Review of a minibinder against an ABC transporter ATPase component

The target, the ATPase component of an ABC transporter from Enterobacterales (possibly one domain of it): MAPSWKWLTLTSTRAELDPERTVMDNLAEGKQEVMVNGRSRHVLGYLQDFLFHPKRAMTPVKALSGGERNRLLLAKIIP

The starting minibinder, 83 residues long: SPPSPATLRFLRNLLIERKEDLKRVVKELEAKGSSKDLIRMGKELISDIDEVLNAPFPPKVKQRKMIRLDDKIFNFGDLVAQQ

Predicted complex (target, then binder):
Amino acid sequence: MAPSWKWLTLTSTRAELDPERTVMDNLAEGKQEVMVNGRSRHVLGYLQDFLFHPKRAMTPVKALSGGERNRLLLAKIIP
Amino acid sequence: SPPSPATLRFLRNLLIERKEDLKRVVKELEAKGSSKDLIRMGKELISDIDEVLNAPFPPKVKQRKMIRLDDKIFNFGDLVAQQ
Repeated sequence: MAPSWKWLTLTSTRAELDPERTVMDNLAEGKQEVMVNGRSRHVLGYLQDFLFHPKRAMTPVKALSGGERNRLLLAKIIP
Repeated sequence: SPPSPATLRFLRNLLIERKEDLKRVVKELEAKGSSKDLIRMGKELISDIDEVLNAPFPPKVKQRKMIRLDDKIFNFGDLVAQQ
């Protein structure tokens, strides 16, 4: 009855990840840039701010640890 | 490149929320008579949040510390859930 309170809170944000697509593709949907707070940012640079090395950005989400998925969700929900 | 002020503000608000979550969890653990080590871990994370938010770091360093701390909080949450 007592699942991780932090895990449940993050999943309730309605951000979903496609486990078969890479970290980068989940965030940028095939583009090279993402919009963050009204500014265009290169996707790999943005992911490095969340501790994703470029090689890691090419990893399918299904291969990530729980903590890595949490960081990717954070990167996705920052407006 | 350095993070935007909005990004740092978002992470600050997240950690403030995490601090309140941790206080609630620690109180529940104490009421149940849970492991003293687990309770101490939660209290240390609460203190760590205060340190990161209040210390004067360059913006990029501050972002990195906040993200790493949120990882530690996530792992603590998993540990609590396993109990």

The site on the target includes the N-terminal stretch from S4 to L10, the patch D49, F50 and L51, and the segment from S65 to I78, much of it helical. The binder faces it mainly with helices 1 and 3, while its N-terminal loop reaches target R41. Every structure and binding outcome described here is a computational prediction, and none is a measurement. Each mutant is made from the best design so far and compared with it, and replacements are always in the binder.

Mutant 1. S1→P leaves the modelled interaction about as strong as before. Serine at the binder's N-terminus hydrogen bonds to target R41, whereas proline, with no hydroxyl, simply rests against it. The trade suggests that this hydrogen bond is dispensable. The starting design stays in place.

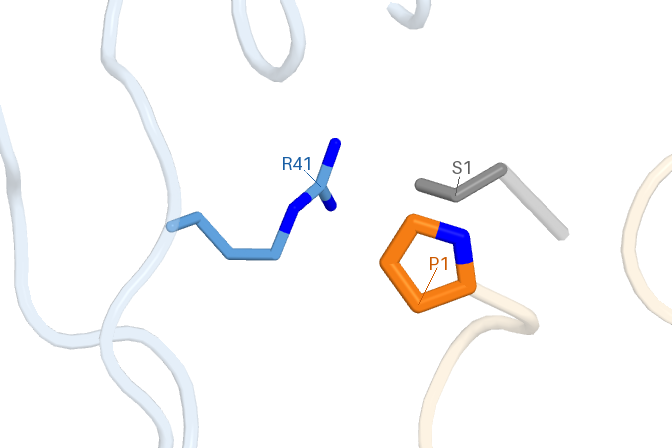
S1→P beside target R41, with the old side chain in gray, the new one in orange and the target in blue. Throughout, dashed lines are the polar contacts of just the one model drawn; the description keeps to bonds found in a majority of the models.

Mutant 2. S4→Q + F74→H is computed to be unfavorable. Binder S4, in a loop, only grazes target N37 and R39, and the longer glutamine hydrogen bonds to the backbone of target V36. On helix 3, F74 lies against target W7, G66, G67 and N70. Histidine keeps N70 and picks up target L8 but gives up the others, and the binder shifts on the target. A polar ring may be a poor fit here, though neither replacement is tested alone. Both are dropped.

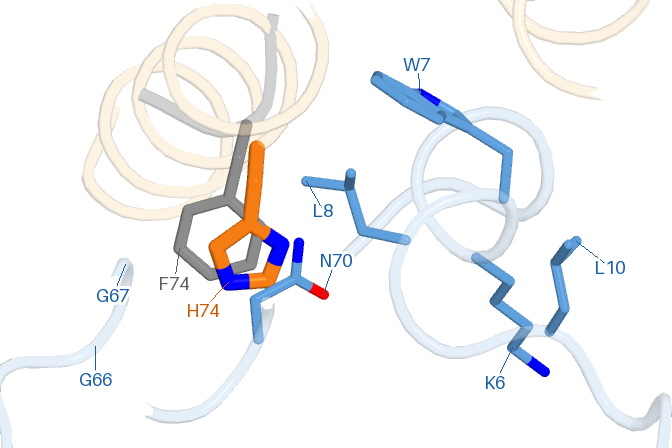
F74→H among target W7, L8, G66, G67 and N70.

Mutant 3. With I67→T + I73→L, the binder is far less likely to bind, by the model. Both positions are on helix 3, where I67 nestles among target F50, L51 and R71, and I73 touches target W5. The mutant cannot be placed reliably, so its contacts are unknown. Threonine brings a hydroxyl and less bulk to a largely hydrophobic patch, which is a plausible cause, but leucine's different branching could also matter. Both isoleucines stay.

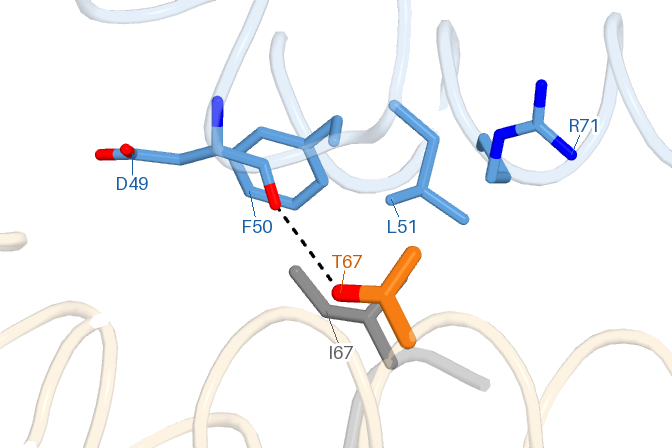
I67→T with target D49, F50, L51 and R71.

Mutant 4. Q63→F + F74→G is expected to enhance affinity. On helix 3, Q63 hardly reaches target D49 and F50, while phenylalanine lies against both, offering an aromatic partner to F50. Glycine at 74 leaves only glancing contact with target G66, G67 and N70, and the binder settles into a new position. Binder L11 now meets target L74, and binder D70 gains close contact and a backbone hydrogen bond with target N70, although binder V25 leaves target W5. Removing the ring at 74 may let the helix sit closer, which histidine would not allow, but the credit cannot be divided. This mutant becomes the best design so far.

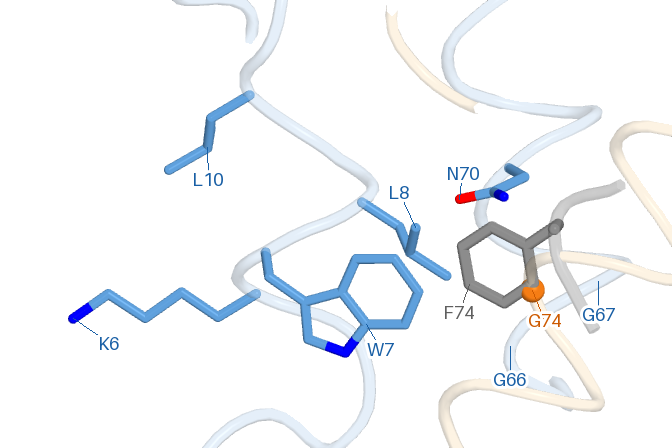
F74→G facing target W7, L8, G66, G67 and N70.

Mutant 5. The modelled interaction gets much weaker with R68→F + A81→V, both on helix 3. R68 lies along target L51, which phenylalanine only brushes. A81 has no steady contact, while valine reaches target W5. Binder V25 and V80 also gain W5, and binder E28 hydrogen bonds to target S4, but binder D70 loses its close fit against target N70. The added contacts evidently do not compensate, perhaps because of that loosening or because valine suits a helix less well than alanine. The pair is discarded.

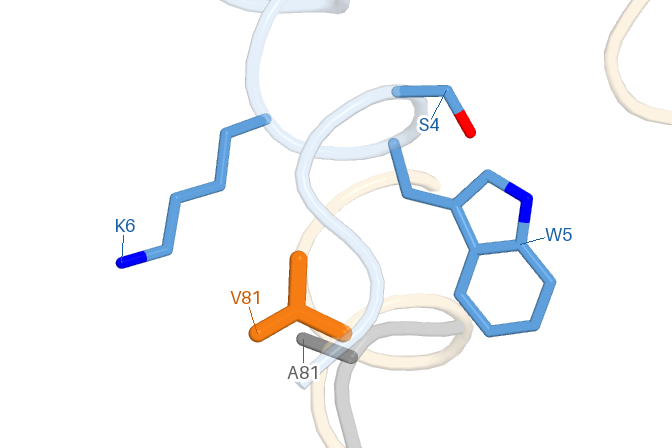
A81→V near target S4, W5 and K6.

Mutant 6. D71→E is computed to be strongly unfavorable. Aspartate on helix 3 sits against target G67 and R71 and forms a salt bridge with R71, and glutamate does all the same things. The only contact lost is the snug one between binder D70 and target N70. These contacts explain little of so large an effect, but the extra methylene may crowd a tight space. D71 is retained.

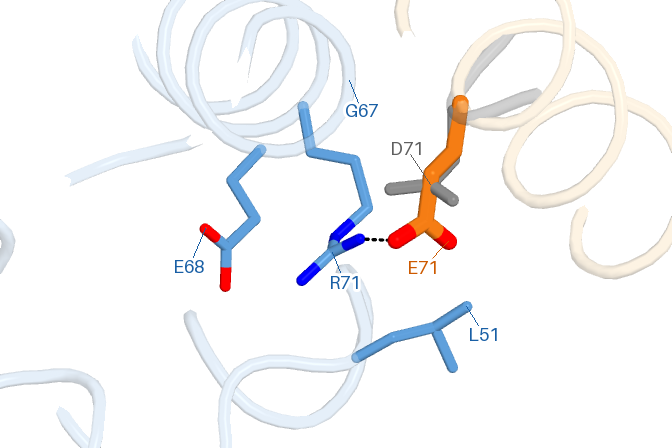
D71→E with target L51, G67, E68 and R71.

Mutant 7. R24→I is expected to leave affinity essentially unchanged. Neither arginine nor isoleucine at this helix 1 position makes lasting contact with the target, so exchanging a charge for a hydrophobic group has little to act on. The replacement is not carried forward.

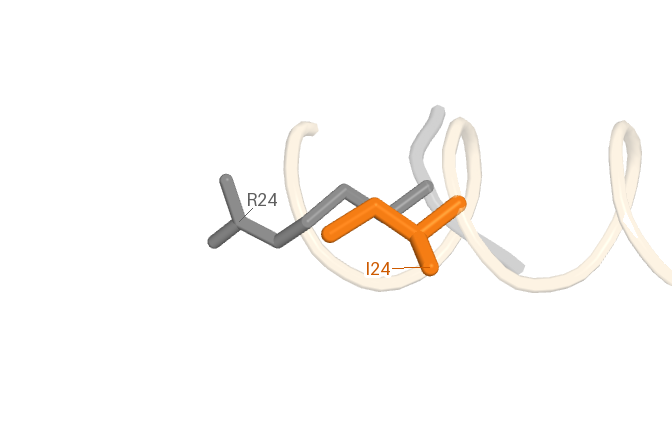
R24→I, with no target residue close enough to be drawn.

Mutant 8. L14→N is computed to be roughly neutral. Leucine on helix 1 touches target L74, and asparagine touches target L10 instead. Elsewhere, binder S4 gains a hydrogen bond to target N37. Position 14 appears to tolerate a polar side chain despite its hydrophobic neighbors, but with no advantage to show, L14 stays.

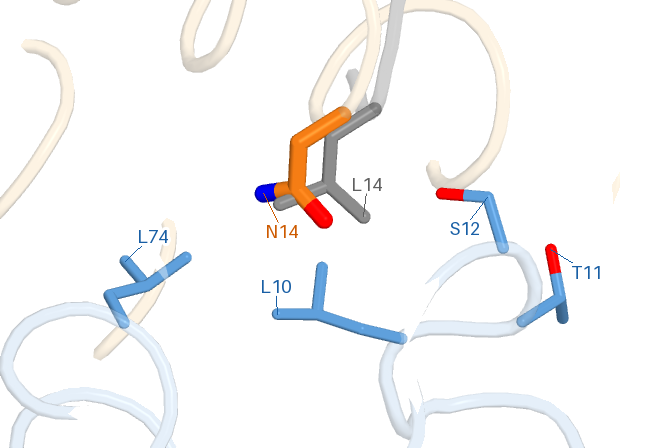
L14→N near target L10, T11, S12 and L74.

Mutant 9. L11→E + F76→Y is expected to reduce affinity. L11, on helix 1, spans target L74 and I78, while glutamate keeps only L74. F76, on helix 3, touches target W7, while tyrosine finds no steady partner. Binder F10 takes over from L14 on target L74 as L14 moves to target L10, and binder F63 and R68 lose target D49 and L51, respectively. A carboxylate on an aliphatic patch is probably costly, although the tyrosine may share the blame. Neither is kept.

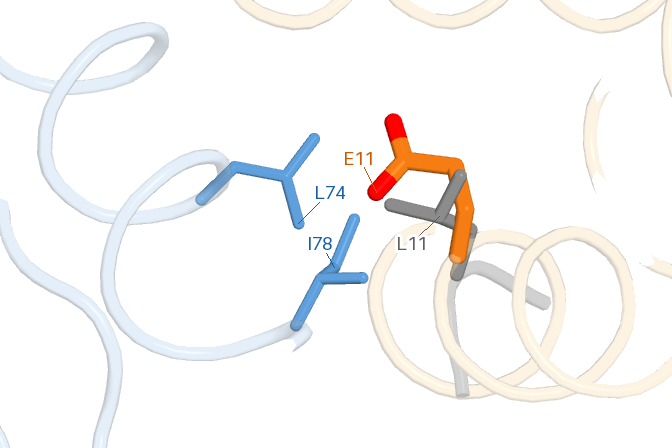
L11→E against target L74 and I78.

Mutant 10. By the model, D78→E + A81→V makes binding much less likely. Near the end of helix 3, glutamate preserves the hydrogen bond that D78 makes to the backbone of target G66, and valine again adds contact with target W5. Binder D70, however, loses both its close fit and its backbone hydrogen bond with target N70. Both mutants carrying V81 loosen this contact and fare poorly in the predictions, which casts suspicion on valine without isolating it. The best design so far is unchanged.

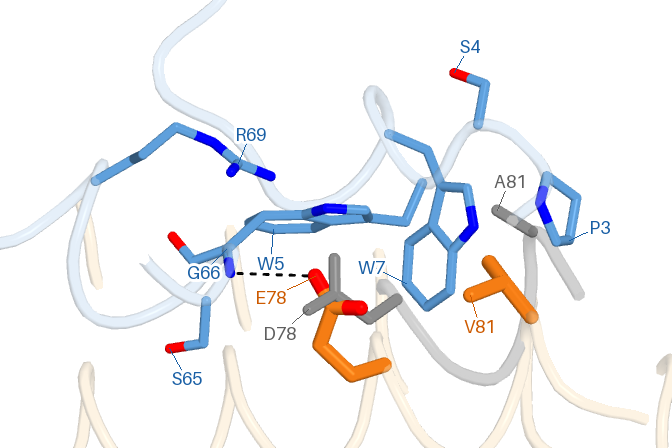
D78→E + A81→V near target S4, W5, W7, S65 and G66.

Mutant 11. With D21→N, the modelled interaction gets stronger. Aspartate on helix 1 rests against target W7, and asparagine keeps that contact while adding a hydrogen bond to the W7 backbone. Its amide can donate to a backbone carbonyl, as a charged carboxylate cannot, which probably explains the gain. The neighboring turns engage too: binder R18 bonds to the W7 backbone, L22 meets target L8, and V25 meets target S4. N21 joins the best design so far.

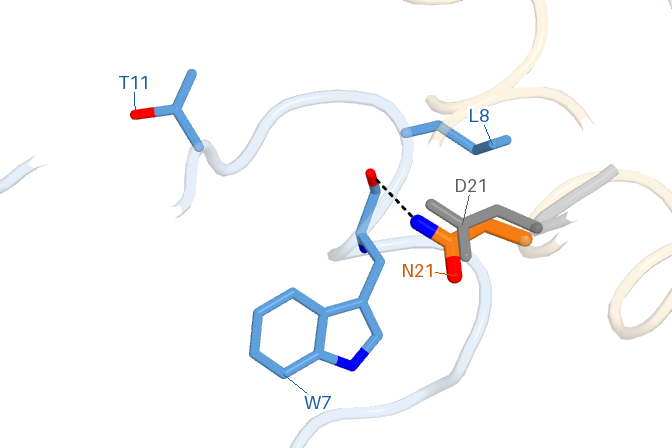
D21→N beside target W7, L8 and T11.

Mutant 12. R18→K + D71→S makes no appreciable difference to predicted affinity. R18, on helix 1, hydrogen bonds to the backbone of target W7, L8 and L10, whereas lysine only skims that stretch. Serine at 71 gives up the salt bridge but stays against target G67 and R71, hydrogen bonding to R71 and to the G67 backbone. Binder D70 loses a hydrogen bond to target N70. Taken with mutant 6, this suggests that a short polar side chain matters more at 71 than a negative charge. The pair is not adopted.

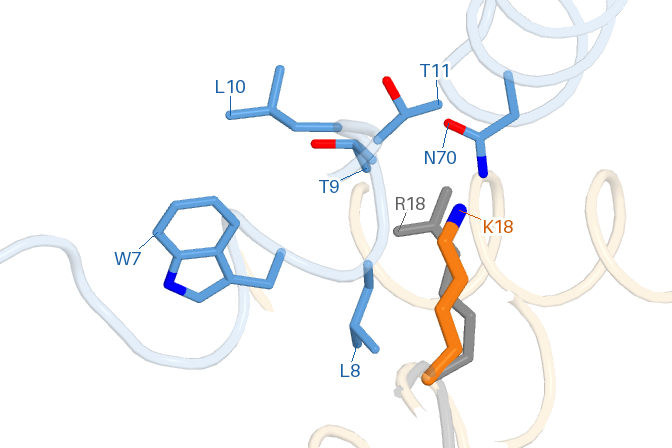
R18→K along target W7 to T11, with target N70 nearby.

Mutant 13. R18→A + F63→H is expected to reduce affinity sharply. Alanine cannot supply the hydrogen bonds that R18 makes to the backbone of target W7, L8 and L10, and histidine is a more polar partner than phenylalanine for target F50. No dependable binding arrangement emerges. Weakening the hold of both helices at once may be the cause, but the separate costs are unknown. Both replacements are set aside.

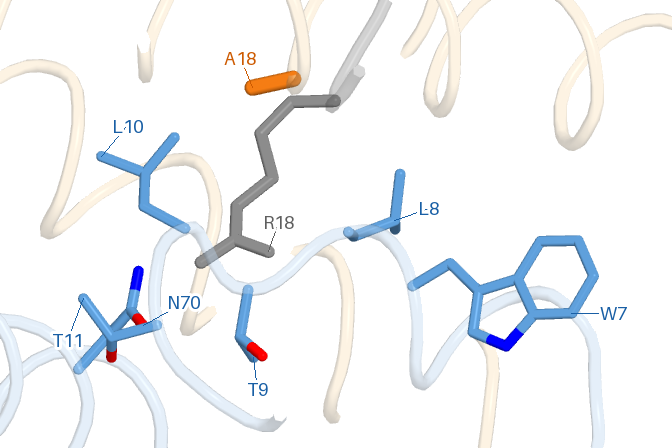
R18→A facing target W7 to T11 and N70.

Mutant 14. For L22→G + D71→F, the computed outcome is highly unfavorable, and the binder's placement is too uncertain to read contacts from. Glycine removes the side chain that meets target L8 and may destabilize helix 1. Phenylalanine removes the salt bridge to target R71 and puts a large ring beside target G67. Crowding would agree with the glutamate and serine results at 71, although G22 alone might be enough. L22 and D71 remain.

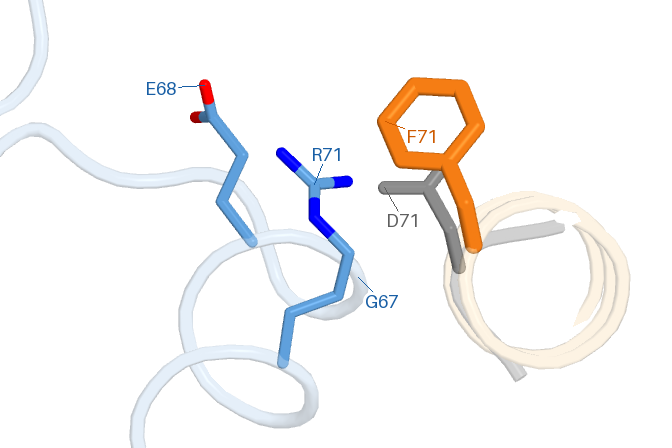
D71→F next to target G67, E68 and R71.

Mutant 15. R18→K + D70→M makes the design more likely to bind, by the model. Of arginine's backbone partners, lysine keeps only target W7. On helix 3, D70 touches target N70 and L74 and hydrogen bonds to N70. Methionine gives up the side-chain hydrogen bond, keeps the backbone one and both contacts, and extends to target L10. Binder L14 also gains target L10, and binder V25 gains target L8. A flexible hydrophobic side chain plausibly suits the space between target L10 and L74 better than a carboxylate. K18 brought no net gain in mutant 12, which points toward M70, though it is never tested alone. Both enter the best design so far.

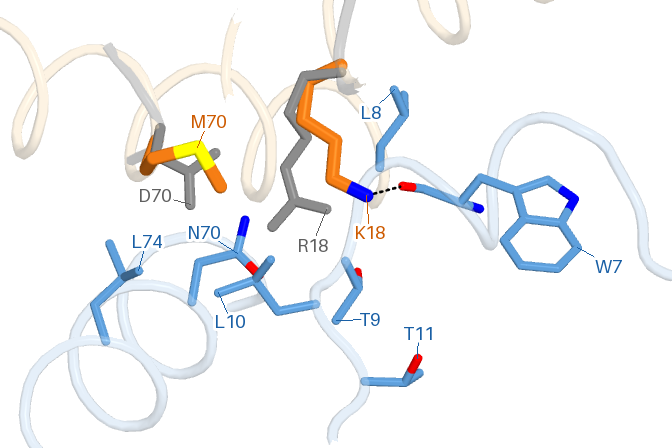
R18→K + D70→M with target W7, L8, L10, N70 and L74.

Mutant 16. L11→F + K18→N weakens the modelled interaction. Phenylalanine contacts target L74 and I78, just as leucine does. Asparagine loses the lysine's hydrogen bond to the target W7 backbone and only grazes target W7, L8 and T9. Binder V25 moves from target S4 to W7, binder E28 loses its hydrogen bond to S4, and binder F10 loses target I78. Asparagine may be too short, and the new ring may displace F10. Neither replacement is carried forward.

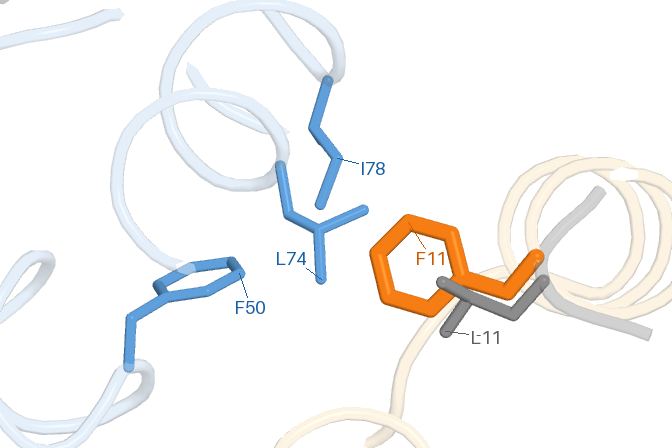
L11→F near target F50, L74 and I78.

The best design overall is mutant 15, which carries R18→K + D21→N + Q63→F + D70→M + F74→G. Its interface is predicted with confidence, and by the model it is far more likely to bind than the starting design.

The final sequence: SPPSPATLRFLRNLLIEKKENLKRVVKELEAKGSSKDLIRMGKELISDIDEVLNAPFPPKVKFRKMIRLMDKIGNFGDLVAQQ

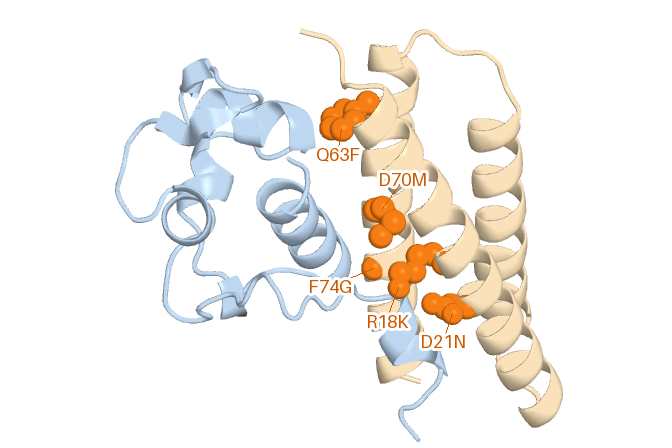
The final complex, with the target in pale blue, the binder in pale orange and the side chains that differ from the start as orange spheres.

The predictions favor hydrophobic side chains on the target's nonpolar patches. Binder F63 and I67 cover the area around target F50 and L51, binder F10 and L11 cover target L74, I77 and I78, binder M70 reaches between target L10 and L74, and binder L22, V25, I73 and F76 gather around target L8. The target's backbone at W7 calls for hydrogen-bond donors, namely asparagine at binder position 21 and a long lysine or arginine at 18. Near target G66, G67 and R71, the predictions favor little bulk: glycine at binder position 74, in company with F63, and aspartate or possibly serine at 71. Binder positions 1, 14 and 24 tolerate the replacements tried.

The clearest thing to avoid is a longer side chain at binder position 71, even one that preserves the salt bridge. On the weaker evidence of paired replacements, the predictions also disfavor valine at 81, short side chains at 18, glycine at 22, and polar or charged residues at 11, 63 and 67.